User: The target is a GIY-YIG domain-containing protein: MNSGIAQPGKAEPQWYLYLLECQRGTYTGITNNLAKRYQAHCTGKGARYTRANPPIALLGAEPFEDRAAASRAEYQLKQQTPSQKRRWAKQWPIQLDAH
The starting binder is a nanobody, numbered sequentially along its chain: QVQLQESGGGLVQPGGSLRLSCSASGSLSEFSIMGWYRQALGKQRELVANIGEDGNINYIDSVKGRFTISRDNAKNMVYLQMNSLKPEDTAVYFCNARDFTESGFGRIKVYWGQGTQVTVSS

Modelled complex:
């Protein structure tokens, strides 16, 4: 099981398609390391778009078997409206432990 | 668990300076992000600045050149130096930390401080 939860002892990275909420609009991307990629986006090292338009939240992430599958899904998701992207993200939520 | 405590807020005149501090009790991972948010009366909480454990920084446009965020990982401290303060900077400022579990995937721990009031008024 690799639903965005790493298991101890696993060496192979899981690929993800993810959606960020930014100050204005959303950002769609793929990665094999959600934590590192999210940190990069938040701190101005992820993409030009997110440097100018910082992320507010990681809305969701769907796991994929490999990069090619994630890339195909990315292409399809980028064709959708902001509302449709947000509905997709709700099917693949990131668990938040608020404190 | 991580707990955040802010200090350094207060009342200043326009053009003045304040330095906010936030201490974190507990450990944060190499992927953690600490930052400052603010909430003016009647408005939604907004990001001011983020800093990663790796030292990378991002600011919103309205504070660039006036505010400086810094982080001391050894002391689990984050700071916000606020210079050239304007009345529109008046808000409650909240320290925030975001971190993934040790497993690093699918779960984000989000921590907030209680907030510290900054008032910029003649």
């Amino acid at each position: 099981m690799n639903s965005g939860i790493a298991q101890p002892g696993k060496a192979e990275p899981q690929w993800y398609l993810y959606l960020l909420e930014c100050q204005r609009g959303t950002y769609t991307g793929i990665t094999n390391n959600l934590a590192k990629r999210y940190q990069a986006h938040c701190t101005g090292k992820g993409a030009r778009y997110t440097r100018a338009n910082p992320p507010i939240a990681l809305l969701g992430a769907e796991p994929f078997e490999d990069r090619a599958a994630a890339s195909r899904a990315e292409y399809q998701l980028k064709q959708q409206t902001p509302s449709q992207k947000r509905r997709w993200a709700k099917q693949w939520p990131i668990q938040l432990d608020a404190h | 668990q991580v707990q955040l405590q802010e200090s350094g807020g207060g009342l200043v005149q326009p053009g003045g300076s304040l330095r906010l501090s936030c201490s974190a009790s507990g450990s944060l991972s190499e992927f953690s992000i600490m930052g400052w948010y603010r909430q003016a009366l009647g408005k939604q909480r907004e990001l001011v600045a983020n800093i990663g454990e790796d030292g990378n920084i991002n600011y919103i446009d309205s504070v660039k050149g006036r505010f400086t965020i810094s982080r001391d990982n050894a002391k689990n401290m984050v700071y916000l130096q606020m210079n050239s303060l304007k009345p529109e900077d008046t808000a409650v400022y909240f320290c925030n930390a975001r971190d993934f579990t040790e497993s690093g995937f699918g779960r984000i721990k989000v921590y907030w401080g209680q907030g510290t009031q900054v008032t910029v008024s003649s």

Expert: All structures and binding effects here are computed, not measured, and may be mistaken.

User: The first candidate makes E30I and N56S. The binder's Glu30, in CDR1, hydrogen-bonds through its backbone to target Gln39, and its Asn56, in CDR2, rests against target Lys45. Is this variant predicted to bind more strongly?

Expert: No, it appears to bind far more weakly, and no reliable pose emerges. Neither change can be blamed individually. The starting sequence remains the working design.

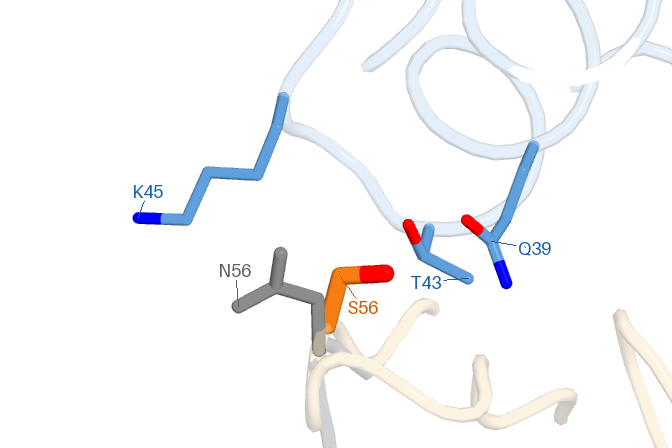
N56S laid onto the earlier pose near Gln39, Thr43 and Lys45, with the old side chain gray, the new one orange and target residues blue. Each close-up shows one of several predicted models, with close polar atoms joined by dashes; the description keeps to bonds found in a majority of the models.

User: Next, E30R and I108N. In CDR3, Ile108 nestles against target Tyr38, Leu58, Ile94 and Leu96, and its backbone pairs with Gln95 and Asp97. Is predicted binding stronger or weaker?

Expert: Much weaker, with no dependable pose, so both are dropped. A polar asparagine probably suits that hydrophobic patch poorly, though the charge reversal at 30 may contribute.

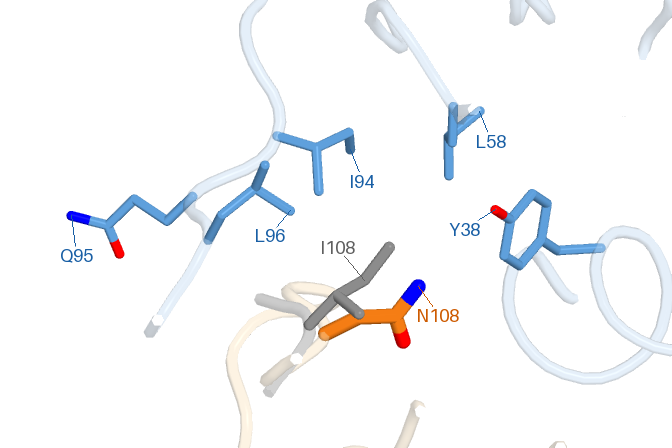
I108N overlaid on the earlier pose, beside target Tyr38, Leu58, Ile94 and Leu96.

User: Evaluate I108L alone, at that same patch.

Expert: Predicted affinity increases, and this becomes the working design. Leu108 keeps the backbone pairing and touches target Tyr38 and Leu96, while binder Trp112 gains a backbone hydrogen bond to target His99. Leucine reaches less of the patch, so packing doesn't explain the gain; its shape may let the neighboring backbone settle better.

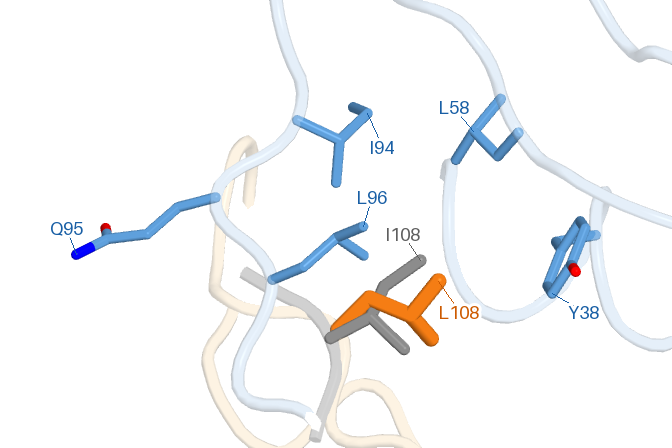
I108L among target Tyr38, Leu58, Ile94 and Leu96.

User: Now F105L and K109R, both in CDR3. Phe105 lies against target Tyr16, and Lys109 grazes target Asp97. Is stronger binding expected?

Expert: No, it appears weaker, so neither is kept. Leu105 touches target Tyr16 and Ile94, but Arg109 finds no lasting partner. The binder also loses hydrogen bonds from Trp112 to target His99 and from Asn58 to the backbone of target Arg51, which may account for the decline.

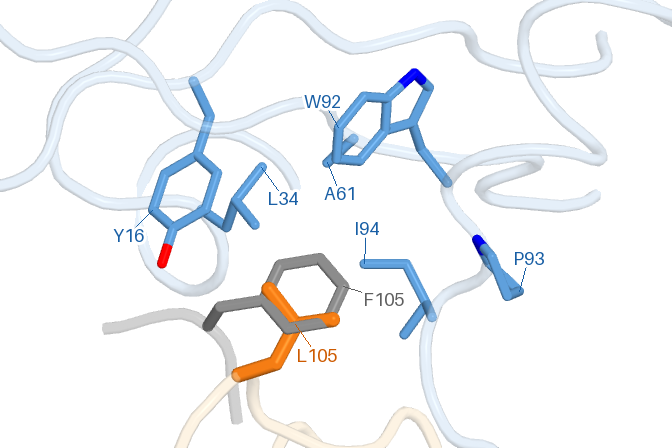
F105L near target Tyr16, Leu34 and Ile94.

User: Take F31L with L108M. CDR1's Phe31 covers target Ala35 and Lys36 and makes a backbone hydrogen bond to Gln39; Leu108 contacts target Tyr38 and Leu96. Stronger or weaker?

Expert: Weaker, by prediction, and the working design stands. Met108 preserves leucine's contacts, but Leu31 retains only target Lys36, and binder Trp112 loses its bond to target His99. Removing the aromatic ring is the likelier cause, though the pair doesn't isolate it.

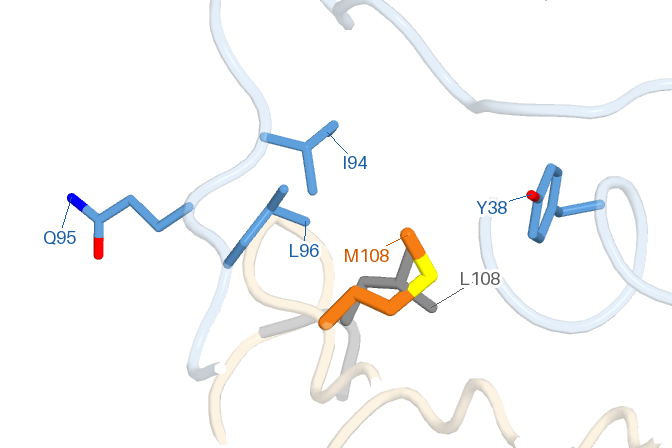
L108M beside target Tyr38, Ile94 and Leu96.

User: Evaluate I33P with F100Y. CDR1's Ile33 sits against target Tyr38, Gln39 and Cys42, and CDR3's Phe100 against target Ala35, Tyr38 and Leu58.

Expert: Computed affinity falls sharply, with no credible pose, and both are discarded. Proline could distort CDR1, or tyrosine's hydroxyl could be stranded in a nonpolar site.

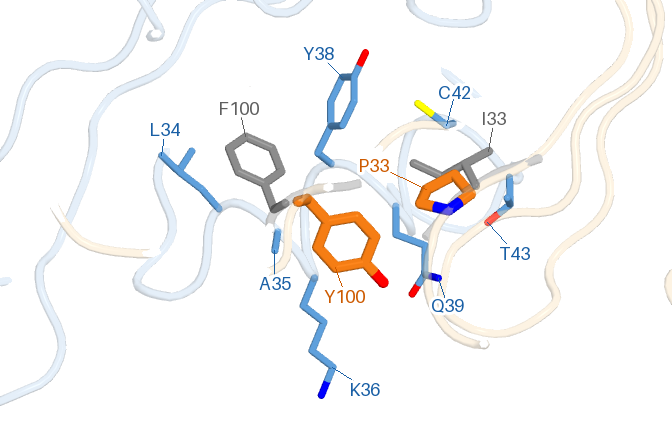
F100Y and I33P laid onto the earlier pose, by target Ala35, Tyr38, Gln39 and Cys42.

User: CDR3's Arg98 hydrogen-bonds to target Tyr38. Is R98Y predicted to bind more strongly?

Expert: No, it appears far weaker and lacks a trustworthy pose, so arginine stays. A rigid ring probably cannot reproduce arginine's long, flexible reach and hydrogen bonding.

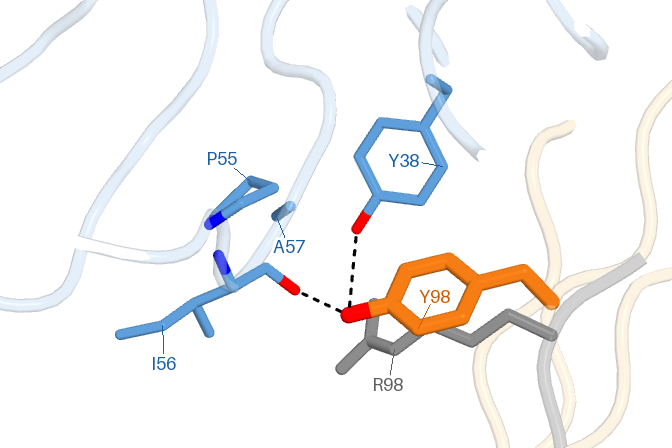
R98Y near target Tyr38, Pro55 and Ile56.

User: CDR1's Ser32 makes a backbone hydrogen bond to target Gln39. Which word fits S32L, stronger or weaker?

Expert: Weaker, by a wide predicted margin, so serine stays. Leu32 touches target Ala35 and Gln39, but the backbone bonds from binder positions 30 and 32 to Gln39 vanish, as does Phe31's packing. New contacts elsewhere, including binder Glu53 with Gln39, don't compensate. The bulkier side chain seems to displace CDR1.

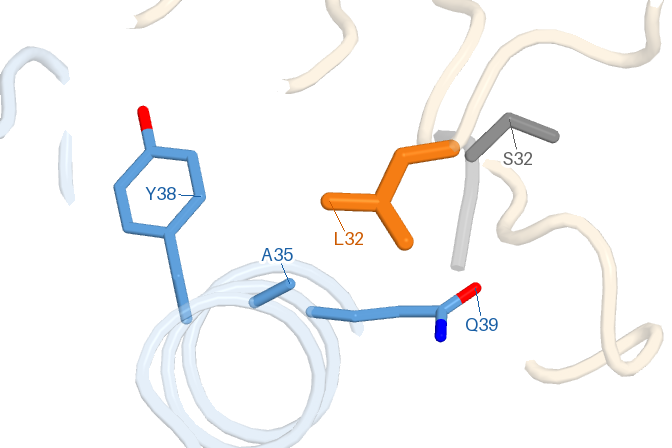
S32L beside target Ala35, Tyr38 and Gln39.

User: Evaluate F31G, which removes the ring lying over target Ala35 and Lys36.

Expert: Predicted affinity drops steeply, no convincing pose remains, and Phe31 is retained. Glycine offers no side chain to pack and probably loosens the loop. With the earlier leucine candidate, this suggests the position needs a large hydrophobic surface.

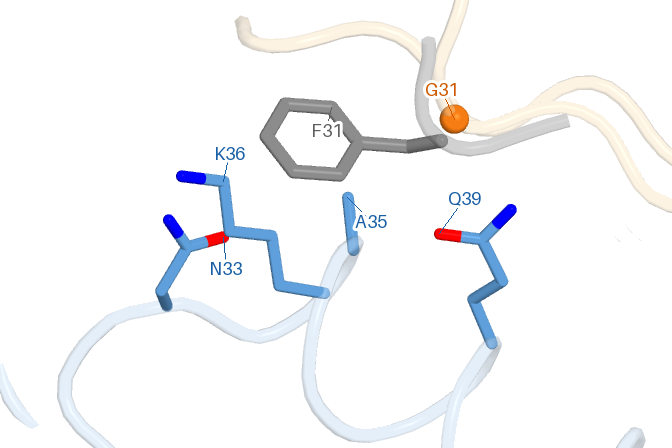
F31G near target Ala35, Lys36 and Gln39.

User: Now D54N with F105L. CDR2's Asp54 only brushes target Gln39, and Phe105 leans on target Tyr16. Is stronger binding predicted?

Expert: No, it appears comparable, and neither is adopted. Asn54 hydrogen-bonds to target Gln39 and binder Phe100 reaches target Leu34, while Leu105 hardly meets Tyr16. Gains and losses may cancel, or these positions may matter little.

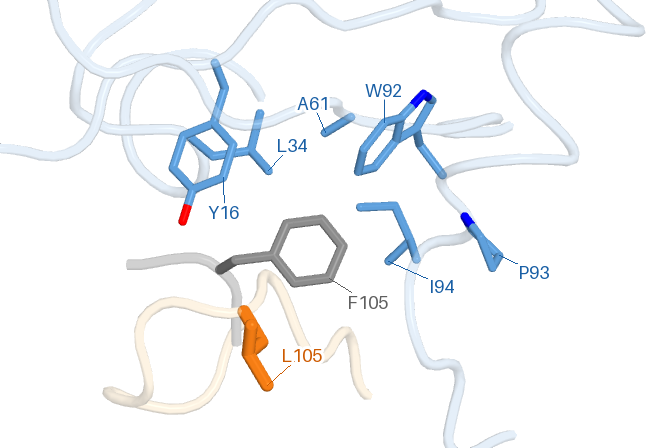
F105L beside target Tyr16, Leu34 and Ile94.

User: I33Y replaces the isoleucine against target Tyr38, Gln39 and Cys42. Stronger or weaker?

Expert: Far weaker in the prediction, without a reliable pose, so Ile33 stays. Both tyrosine and the earlier proline candidate fare badly, suggesting a snug site that suits a compact aliphatic side chain on an ordinary backbone.

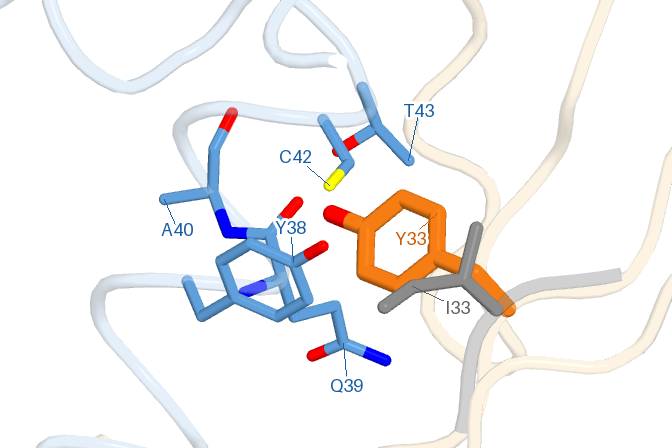
I33Y overlaid on the earlier pose, by target Tyr38, Gln39 and Cys42.

User: Evaluate E53N. CDR2's Glu53 makes only glancing contact with target Gln39.

Expert: There is no discernible effect on predicted affinity, and the working design is unchanged. Asn53 is just as marginal, although binder Arg107 picks up a hydrogen bond to target Gln95. The charge at 53 seems unimportant.

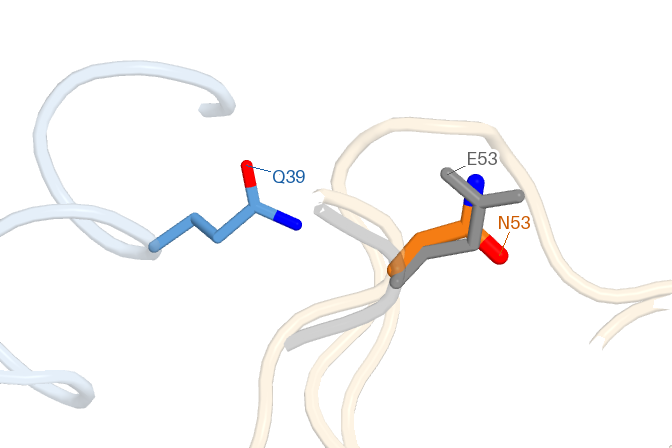
E53N next to target Gln39.

User: Next are I57T in CDR2 and G106L in CDR3. Ile57 skims target Thr43, and Gly106 skims target Gln95. Is this candidate expected to bind more strongly?

Expert: Yes, it appears to, and it becomes the working design. Leu106 settles against target Tyr16 and Ile94 and pairs its backbone with Gln95. Binder Phe100 adds target Leu34, and binder Arg107 hydrogen-bonds to Gln95. Thr57 stays peripheral, so leucine covering a hydrophobic patch is the likelier explanation, though it isn't tested alone.

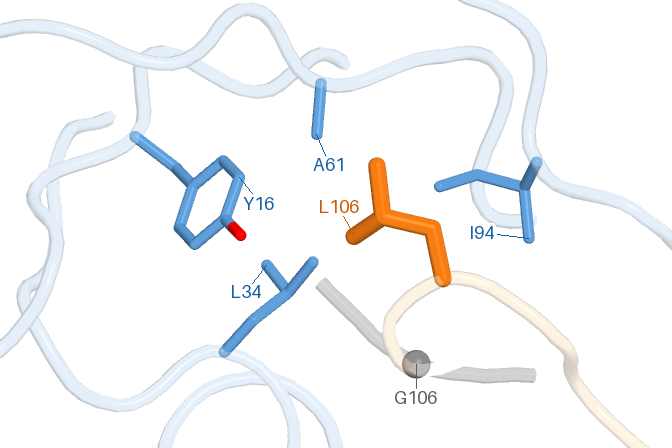
G106L among target Tyr16, Leu34 and Ile94.

User: CDR2's Asn58 touches target Thr43 and Gly44 and hydrogen-bonds to the backbone of Arg51. Is N58A stronger or weaker?

Expert: Weaker, as modelled, so asparagine stays. Ala58 keeps only the contact with target Thr43. The cost probably comes from losing the amide, which reaches Arg51's backbone as a methyl group cannot.

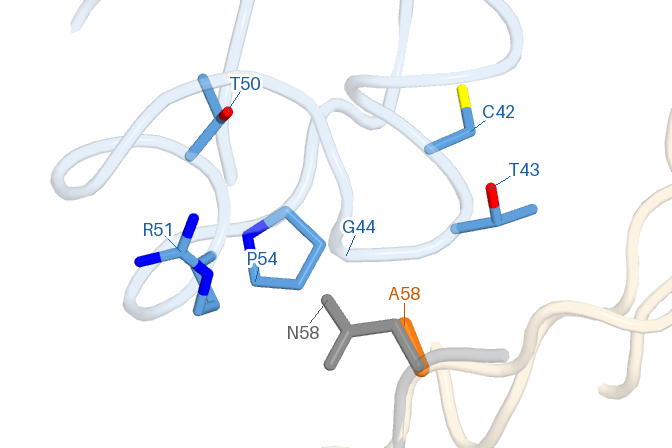
N58A near target Thr43, Gly44 and Arg51.

User: Evaluate N56S with F105P. Asn56 rests on target Lys45, and Phe105 now only grazes target Tyr16.

Expert: Predicted affinity increases, and both enter the working design. Ser56 hydrogen-bonds to target Lys45, and binder Asp54 forms a salt bridge with that lysine. Pro105 has no steady contact, but binder Leu106 reaches target Leu34 and framework Leu47 reaches target Ile56, while binder Arg107 lets go of Gln95 and Asp97. Serine may make room for the lysine, and proline may shape CDR3; the credit can't be divided. This also casts suspicion on E30I in the first candidate, although the background differs.

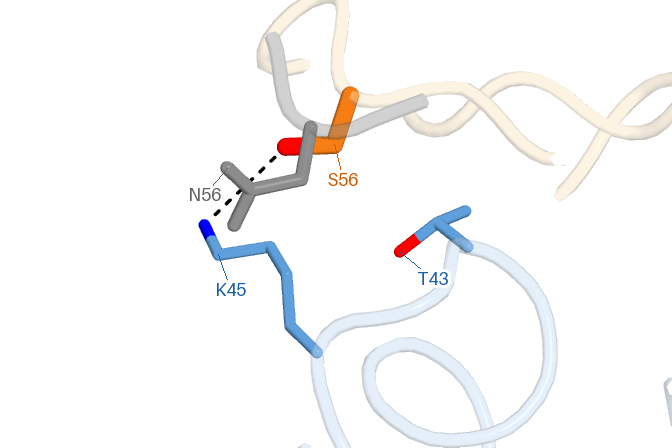
N56S beside target Thr43 and Lys45.

User: Now E30Y and K109T. Glu30's backbone bonds to target Gln39, and Lys109 just brushes target Leu96. Is stronger binding predicted?

Expert: No, it appears weaker, and neither is kept. Tyr30 preserves the backbone bond, Thr109 has no persistent contact, and binder Leu47 loses target Ile56. These small differences don't clearly explain the result.

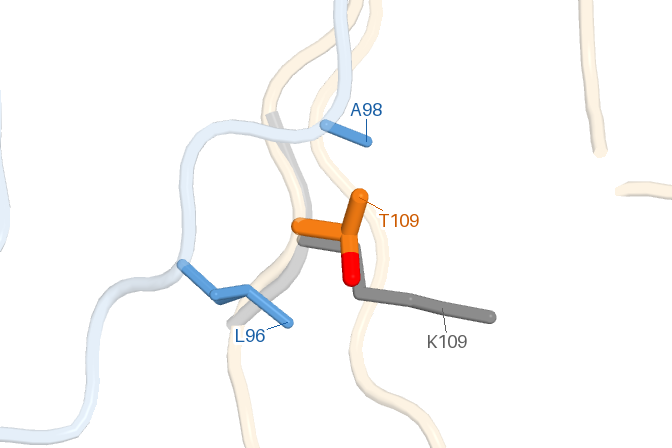
K109T near target Leu96 and Ala98.

User: Which design comes out best overall?

Expert: The one carrying N56S, I57T, F105P, G106L and I108L, predicted to bind far better than the start, with a confidently modelled interface: QVQLQESGGGLVQPGGSLRLSCSASGSLSEFSIMGWYRQALGKQRELVANIGEDGSTNYIDSVKGRFTISRDNAKNMVYLQMNSLKPEDTAVYFCNARDFTESGPLRLKVYWGQGTQVTVSS

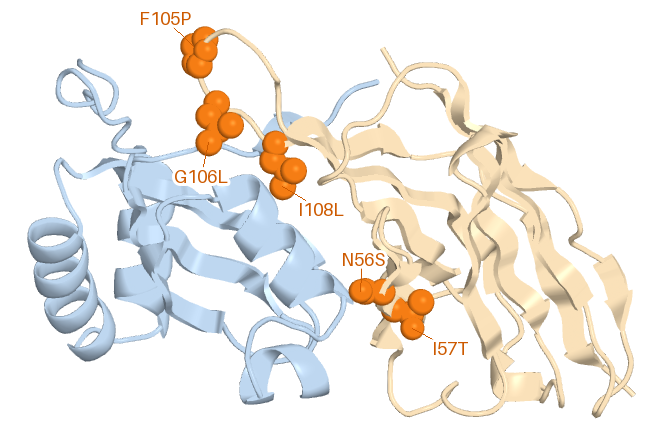
The whole final complex, with the target pale blue, the binder pale orange and side chains that differ from the start as orange spheres.

User: What does this target want from a binder?

Expert: The predictions favor a CDR1 that fits closely against the target helix bearing Ala35, Tyr38 and Gln39. That means aromatic Phe31, small Ser32 and compact Ile33, with the backbone of positions 30 to 32 bonding to Gln39.

In CDR3, they favor Arg98 for hydrogen bonds to target Tyr38 and the backbone of Ile56, and hydrophobic side chains beside it: Phe100 and Leu108 against target Tyr38 and Leu58, and Leu106 against Tyr16, Leu34 and Ile94. The backbones of binder Leu108 and Val110 pair with the target's C-terminal stretch, at Ile94, Leu96 and Ala98 in the final model.

In CDR2, they favor short polar residues: Asp54 and Ser56 for target Lys45, and Asn58 for the backbone of Arg51. Binder positions 53, 57 and 105 look more forgiving.

The predictions argue against shrinking binder residues 31 or 58, enlarging 32 or 33, and putting a ring at 98. Proline at 33, a polar residue at 108 and replacements of Glu30 or Lys109 also look risky, though these appear only in paired changes.